# Editing a minibinder against an Lrp/AsnC family regulator

A phenylalanine juts from an exposed strand of our target, an Lrp/AsnC family transcriptional regulator from Gluconacetobacter. Around its ring, the site offers backbone hydrogen bonds along the strand and a mix of hydrophobic and charged side chains on nearby helices.

Target sequence: MKQFDIDEIDKRILRVLSIDGRISITDLARHAATSTATCFRRVQRLTEDGIITGFRADVAPTAVGRSAVIVMGVCLDRLNKLAFAEFEAAIRDHPLVVSCYLVSGEFDYLVTIRASSIDEFNAIYGDWLVSLPGIRMTRTFFSMKEVVQRTYLHF

Starting minibinder, 73 residues: NNKVELLKEEEIKDGDIRVNVQIYKKGDKYEAVAAGKYKGIAGEMYVPAETEDEAKERGKKAAAFIINFYKKQ

Backbone model:
């Protein structure tokens, strides 16, 4: 079931934009098999409807001191009803957190963090993790190799 | 090639806090595992290294961070 009503022209526009966000409206219209006027209106509507959430540059993590990838499994005290909400609130605002998923299995959350080094993460571990509520267990893994790092979607 | 071999194990103590550090060879690379449990809270860090000496150093640092975390609890 769709949450949004998008047609095949919309999909073609979205596919092209997800790879080349700086494409001209003329070239985008050609790839989407529609007129420039229609293409312009569709991009505007897709943006207004929140289907296009923004345009951003892809940045090499090493260029900005973010080459270290850390995955952290977190278990919270499940008898503490506030722990989950307070943990999620705290993690949403941390600038080095890339993703956080509530997961099935032995962990409650899997968190991905990017930092400049193992040493920088360890400093964060000591200061930030202490402030997180209700932690019963953590298991921290440092990435040895990034096999795939993809920012676009296939559809 | 896929072998994981334990090379060294050490316990780091600070009062009642105890953190175990294990050094593994994992293929042609190394890994330090620092693990502790204190007052019902468990913490584990798995830290890669290129040499055995680097693994030992990083393992000690990981243990120190876990100990510091426990002291602030």

All structures and binding effects here are predicted by computer, not measured.

That phenylalanine is F142. The binder lays strand 4 alongside target residues R136 to F142, while its helix 1 faces the target's helices. Below, residues numbered up to 73 are the binder's, and those from 118 upward are the target's. Each variant is built on and compared with the template, the best design so far.

## E44N and M45T

What do two small polar residues do on strand 4? The calculation disfavors them. In the template, E44 pairs its backbone with target T138 and T140 and forms a salt bridge with R139, while M45 rests against F142. The variant has no reliable pose, so lost charge pairing and lost packing are only possible causes.

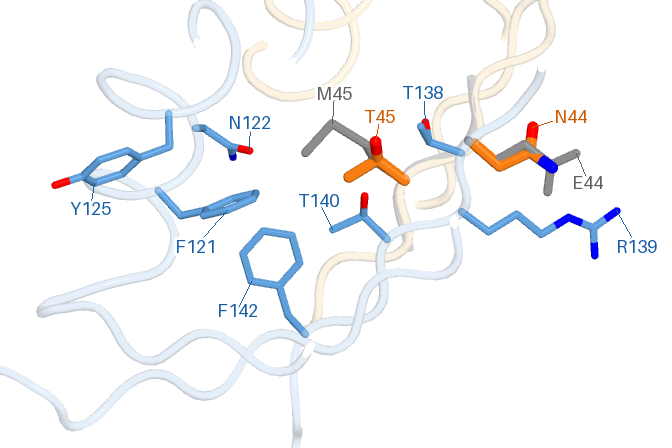
E44N and M45T near target R139 and F142, with old side chains gray, new ones orange and target residues blue. In every panel, a dashed line is a polar contact in that particular model; the text goes by what most predictions agree on, which may be fewer bonds.

## Y46Q and P48S

How do polar replacements fare farther along the strand? This pair is disfavored too. Y46 lies against target R139 and F141, and P48 against I118, F142 and M144. Both edits remove a ring that supplies packing surface, but the new contacts cannot be modelled with confidence.

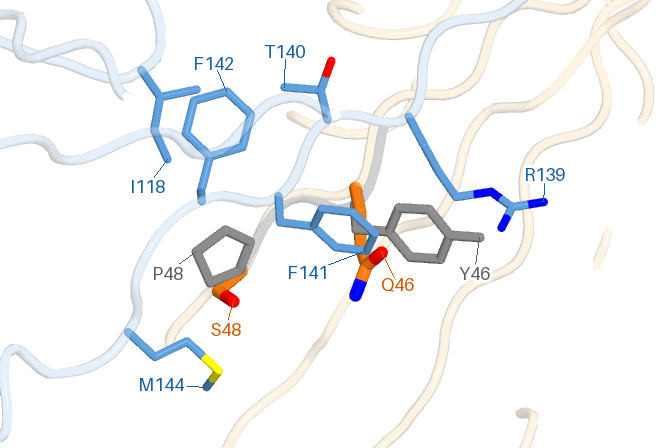
Y46Q and P48S, laid onto the template's pose, near target R139, F141, F142 and M144.

## Y46Q

And Y46Q alone? It is also disfavored, with the binder's placement again uncertain. Glutamine could in principle keep the backbone hydrogen bonds to target T140 and F142, which suggests that the tyrosine side chain itself matters.

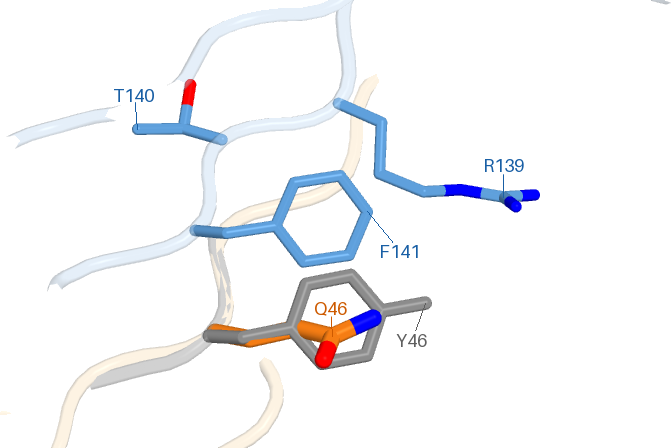
Y46Q beside target R139, T140 and F141.

## A42P

What about proline early in strand 4? The calculation disfavors it, and the starting design remains the template. A42 makes backbone hydrogen bonds with target R136 and T138 and touches M137. No dependable pose emerges, but proline lacks a backbone NH and probably disrupts this strand pairing.

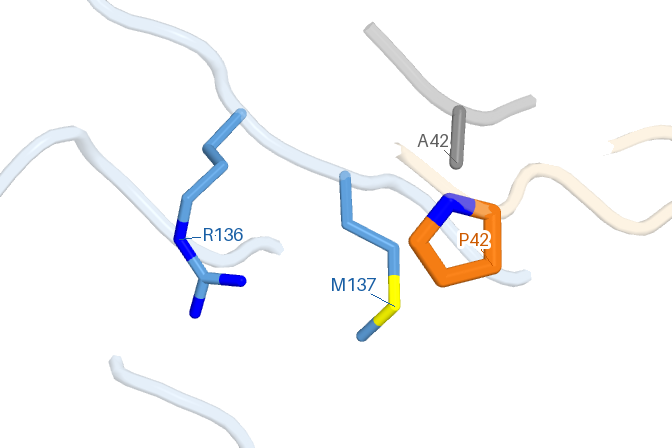
A42P beside target R136 and M137.

## R58F

How does phenylalanine compare with arginine at position 58 on helix 1? It is strongly favored, and this variant becomes the template. Both residues contact target I118, but a nonpolar ring probably suits that hydrocarbon side chain better than a charged group does.

The surroundings shift as well. M45 gains packing against target F121, and K61 against I118 and D119, while Y46 loses its packing with R139 and P48 with I118.

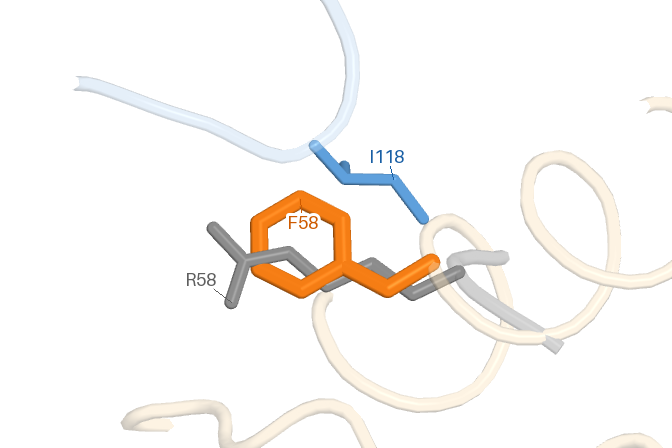
R58F beside target I118.

## F65W and Q73G

What follows from a larger ring on helix 1 and glycine at the chain's end? The calculation disfavors the combination. F65 nestles among target F121, N122, Y125, G126 and L129. W65 hydrogen-bonds to N122 but packs against only that residue and I118, and the packing that M45 and K61 had just gained disappears, though other contacts form. Position 73 grazes V130 either way, so the larger ring is the likelier cause.

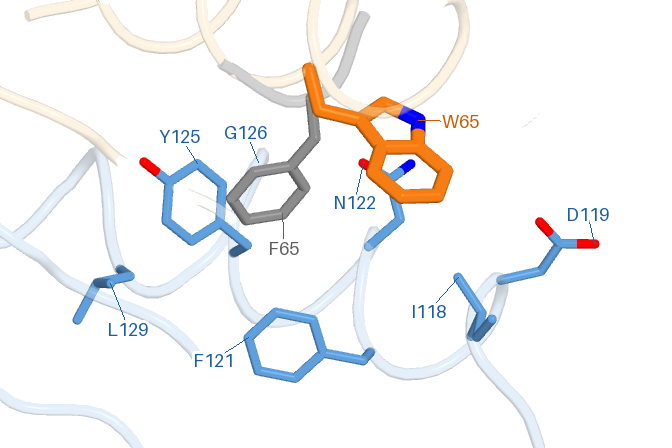
F65W among target I118, F121, N122, Y125 and L129.

## F69R

What does a charge do one helical turn later? The calculation has no real preference, so the template stays. F69 touches target L129, V130 and I135, whereas R69 keeps V130 and hydrogen-bonds to T138. That new bond may offset the lost packing and the loss of a backbone hydrogen bond between K61 and target N122.

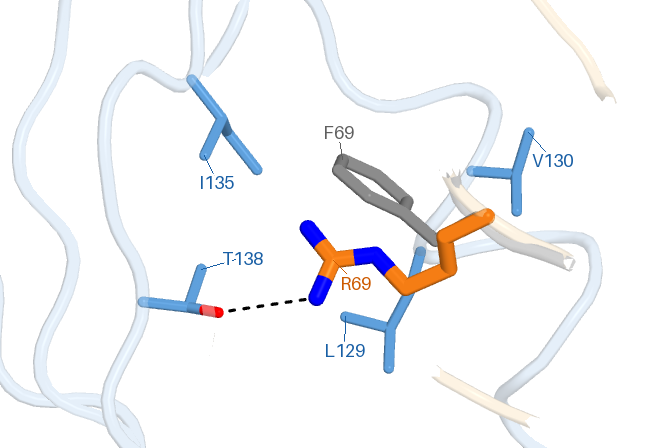
F69R with target L129, V130, I135 and T138.

## K29F and K72L

What if lysines on strand 3 and helix 1 turn hydrophobic? The result is about even, and neither edit is kept. Position 29 still touches target M144. L72 retains V130 but gives up the salt bridge to D127, and F69 slips off L129. Any gain from greasier contacts may be cancelled by these losses.

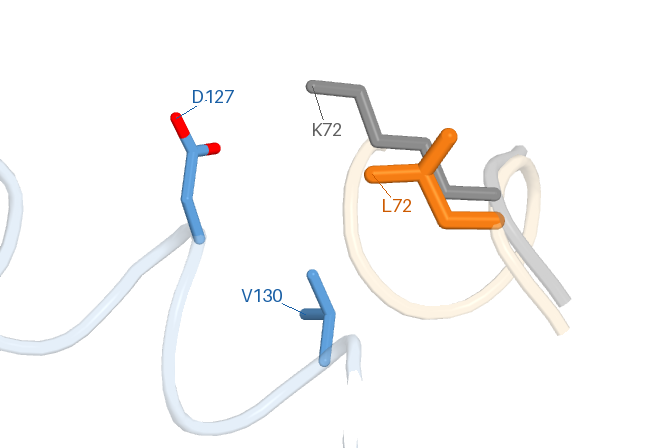
K72L beside target D127 and V130.

## K29L and P48H

How do leucine on strand 3 and histidine on strand 4 fare together? They are disfavored by the calculation. Both positions keep their contact with target M144, but H48 trades proline's packing against F142 for a hydrogen bond to the S143 backbone. That may be a poor exchange, although the two edits are not separated here.

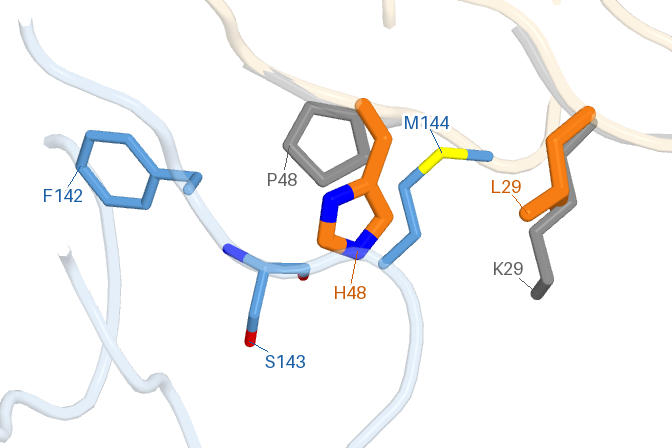
P48H and K29L near target F142, S143 and M144.

## M45R and F58S

What happens with arginine on strand 4 and serine on helix 1? The calculation strongly disfavors this variant. In the template, M45 fits among target I118, F121 and F142, with F58 also covering I118. The variant cannot be placed reliably, but adding a charge to this hydrophobic patch while removing a ring is plausibly costly.

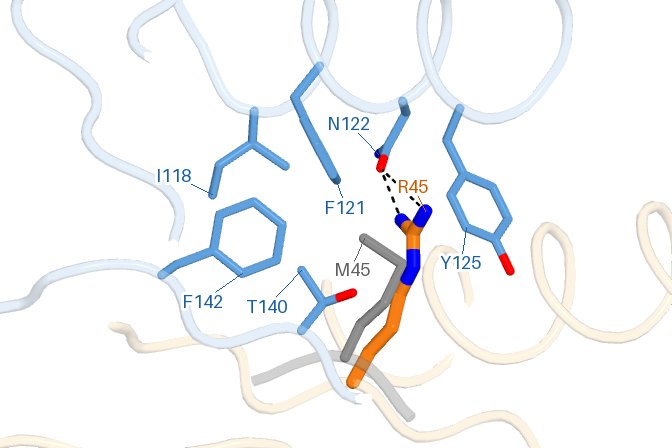
M45R among target I118, F121 and F142.

## V47L and F58N

What about a longer side chain on strand 4, with asparagine at 58? This variant is disfavored. L47 keeps valine's contacts with target I118 and F142, but N58 hardly reaches I118, and the backbone hydrogen bond between K61 and N122 is lost. Uncovering I118 seems the likelier problem, though leucine may contribute.

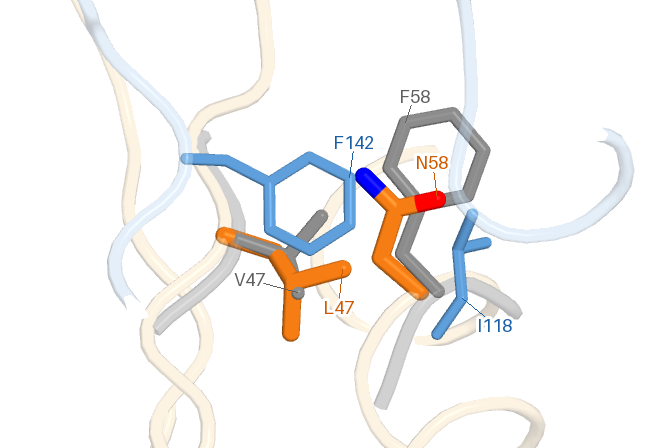
V47L and F58N near target I118 and F142.

## E44M and A62I

How do methionine on strand 4 and isoleucine on helix 1 compare with the template? They are heavily disfavored, and no trustworthy pose results. Methionine cannot reproduce the salt bridge from E44 to target R139. A62 only brushes I118, and a branched replacement might crowd its neighbors. Either edit could be responsible.

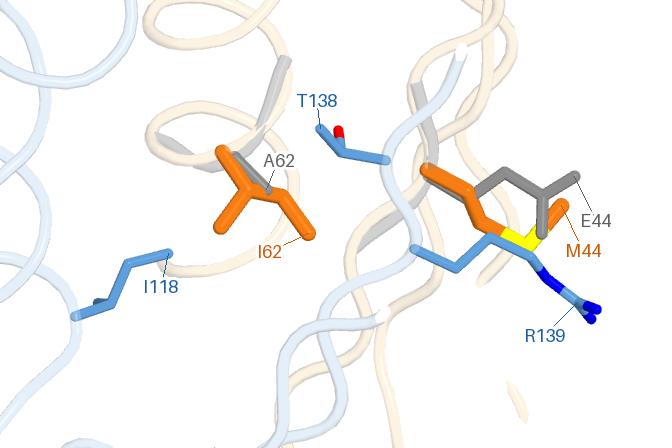
E44M and A62I, laid onto the template's pose, near target I118, T138 and R139.

## G43M and F69M

What does a methionine on each of strand 4 and helix 1 do? The calculation favors the pair, and both enter the template. Position 43 scarcely meets target T138 before or after. M69 keeps L129 and V130 but loses I135, while F65 loses L129 and K61 its hydrogen bond with N122. These contacts do not explain the gain.

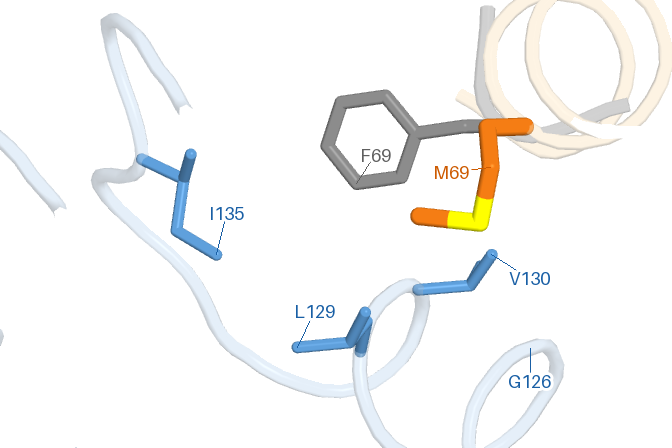
F69M near target L129, V130 and I135.

## K29W and M69W

And tryptophans on strand 3 and helix 1? They are favored and are carried forward together. W29 lies against target M144, as lysine did. W69 keeps V130, reaches I135 and replaces packing against L129 with a hydrogen bond to its backbone. Q73 also gains a hydrogen bond to the V130 backbone.

Tryptophan offers both a broad nonpolar face and an NH donor, which may suit this patch, but the credit belongs to the pair.

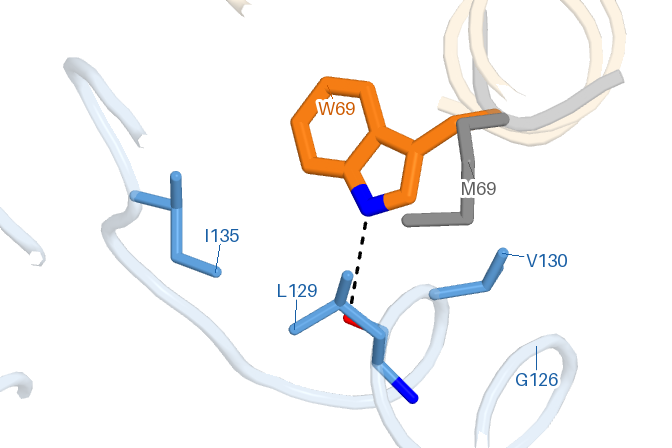
M69W near target L129, V130 and I135.

## A42I and F58R

What if strand 4 takes an isoleucine while position 58 returns to arginine? The calculation disfavors this, so the template stands. I42 preserves alanine's contacts with target R136, M137 and T138. R58, however, only skims I118, and although P48 regains that residue, M45 loses F121 and K61 stops packing against I118 and D119. This largely reverses the shifts seen with R58F, pointing to arginine as the probable cause.

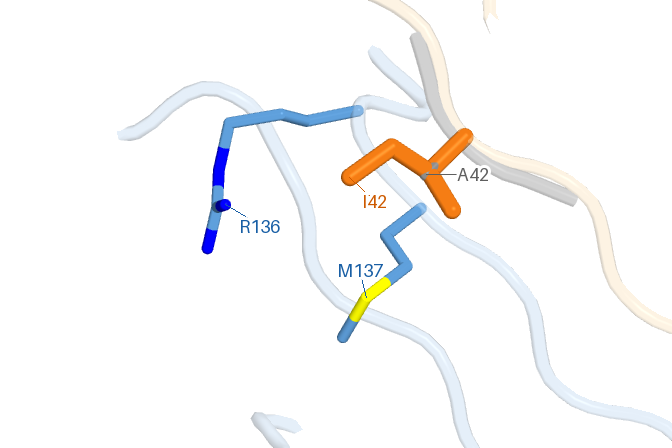
A42I beside target R136 and M137.

## K72I

How does isoleucine fare near the end of helix 1? It is neither favored nor disfavored, and lysine stays. I72 keeps the contact with target V130 but loses the D127 salt bridge, while F65 loses G126. As with K72L, the salt bridge appears dispensable when a hydrophobic residue takes over.

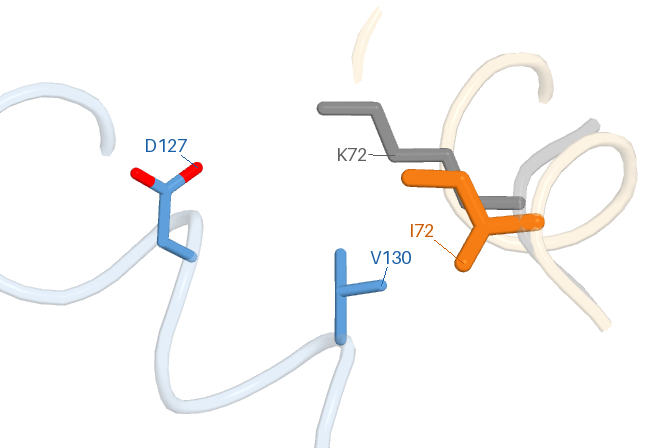
K72I beside target D127 and V130.

## The design with K29W, G43M, R58F and F69W

The best design overall carries these four edits, and the calculation strongly favors it over the start.

Final sequence: NNKVELLKEEEIKDGDIRVNVQIYKKGDWYEAVAAGKYKGIAMEMYVPAETEDEAKEFGKKAAAFIINWYKKQ

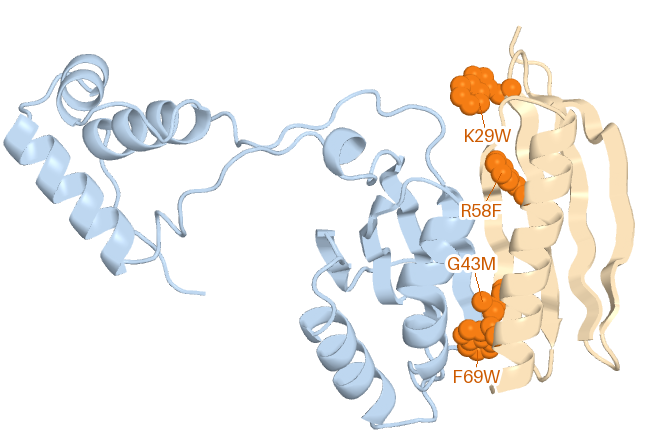
The final complex, with the target pale blue, the binder pale orange and the side chains that differ from the start as orange spheres.

## What this target wants from a binder

The predictions favor a strand that pairs with target R136 to F142 through the backbones of binder positions 42, 44 and 46. Tyrosine is preferred to glutamine at 46, next to target R139 and F141. Paired edits also support keeping glutamate at 44 opposite R139, and nonpolar M45 and P48 around F142, which V47 contacts too.

On the helix, the clearest preference is for phenylalanine at 58 against target I118. F65 covers the patch around target F121 and N122, and K61 pairs with D119. Position 69 is more tolerant. The best design uses tryptophan there to reach target L129, V130 and I135, though its contribution, like those of W29 and M43, is never isolated. Position 72 accepts lysine or an aliphatic side chain against V130.

The predictions argue against proline at 42 and charged or small polar residues at 58. With less certainty, because the edits come in pairs, they also discourage removing the charge at 44, placing polar residues at 45 or 48, and adding bulk at 62 or 65.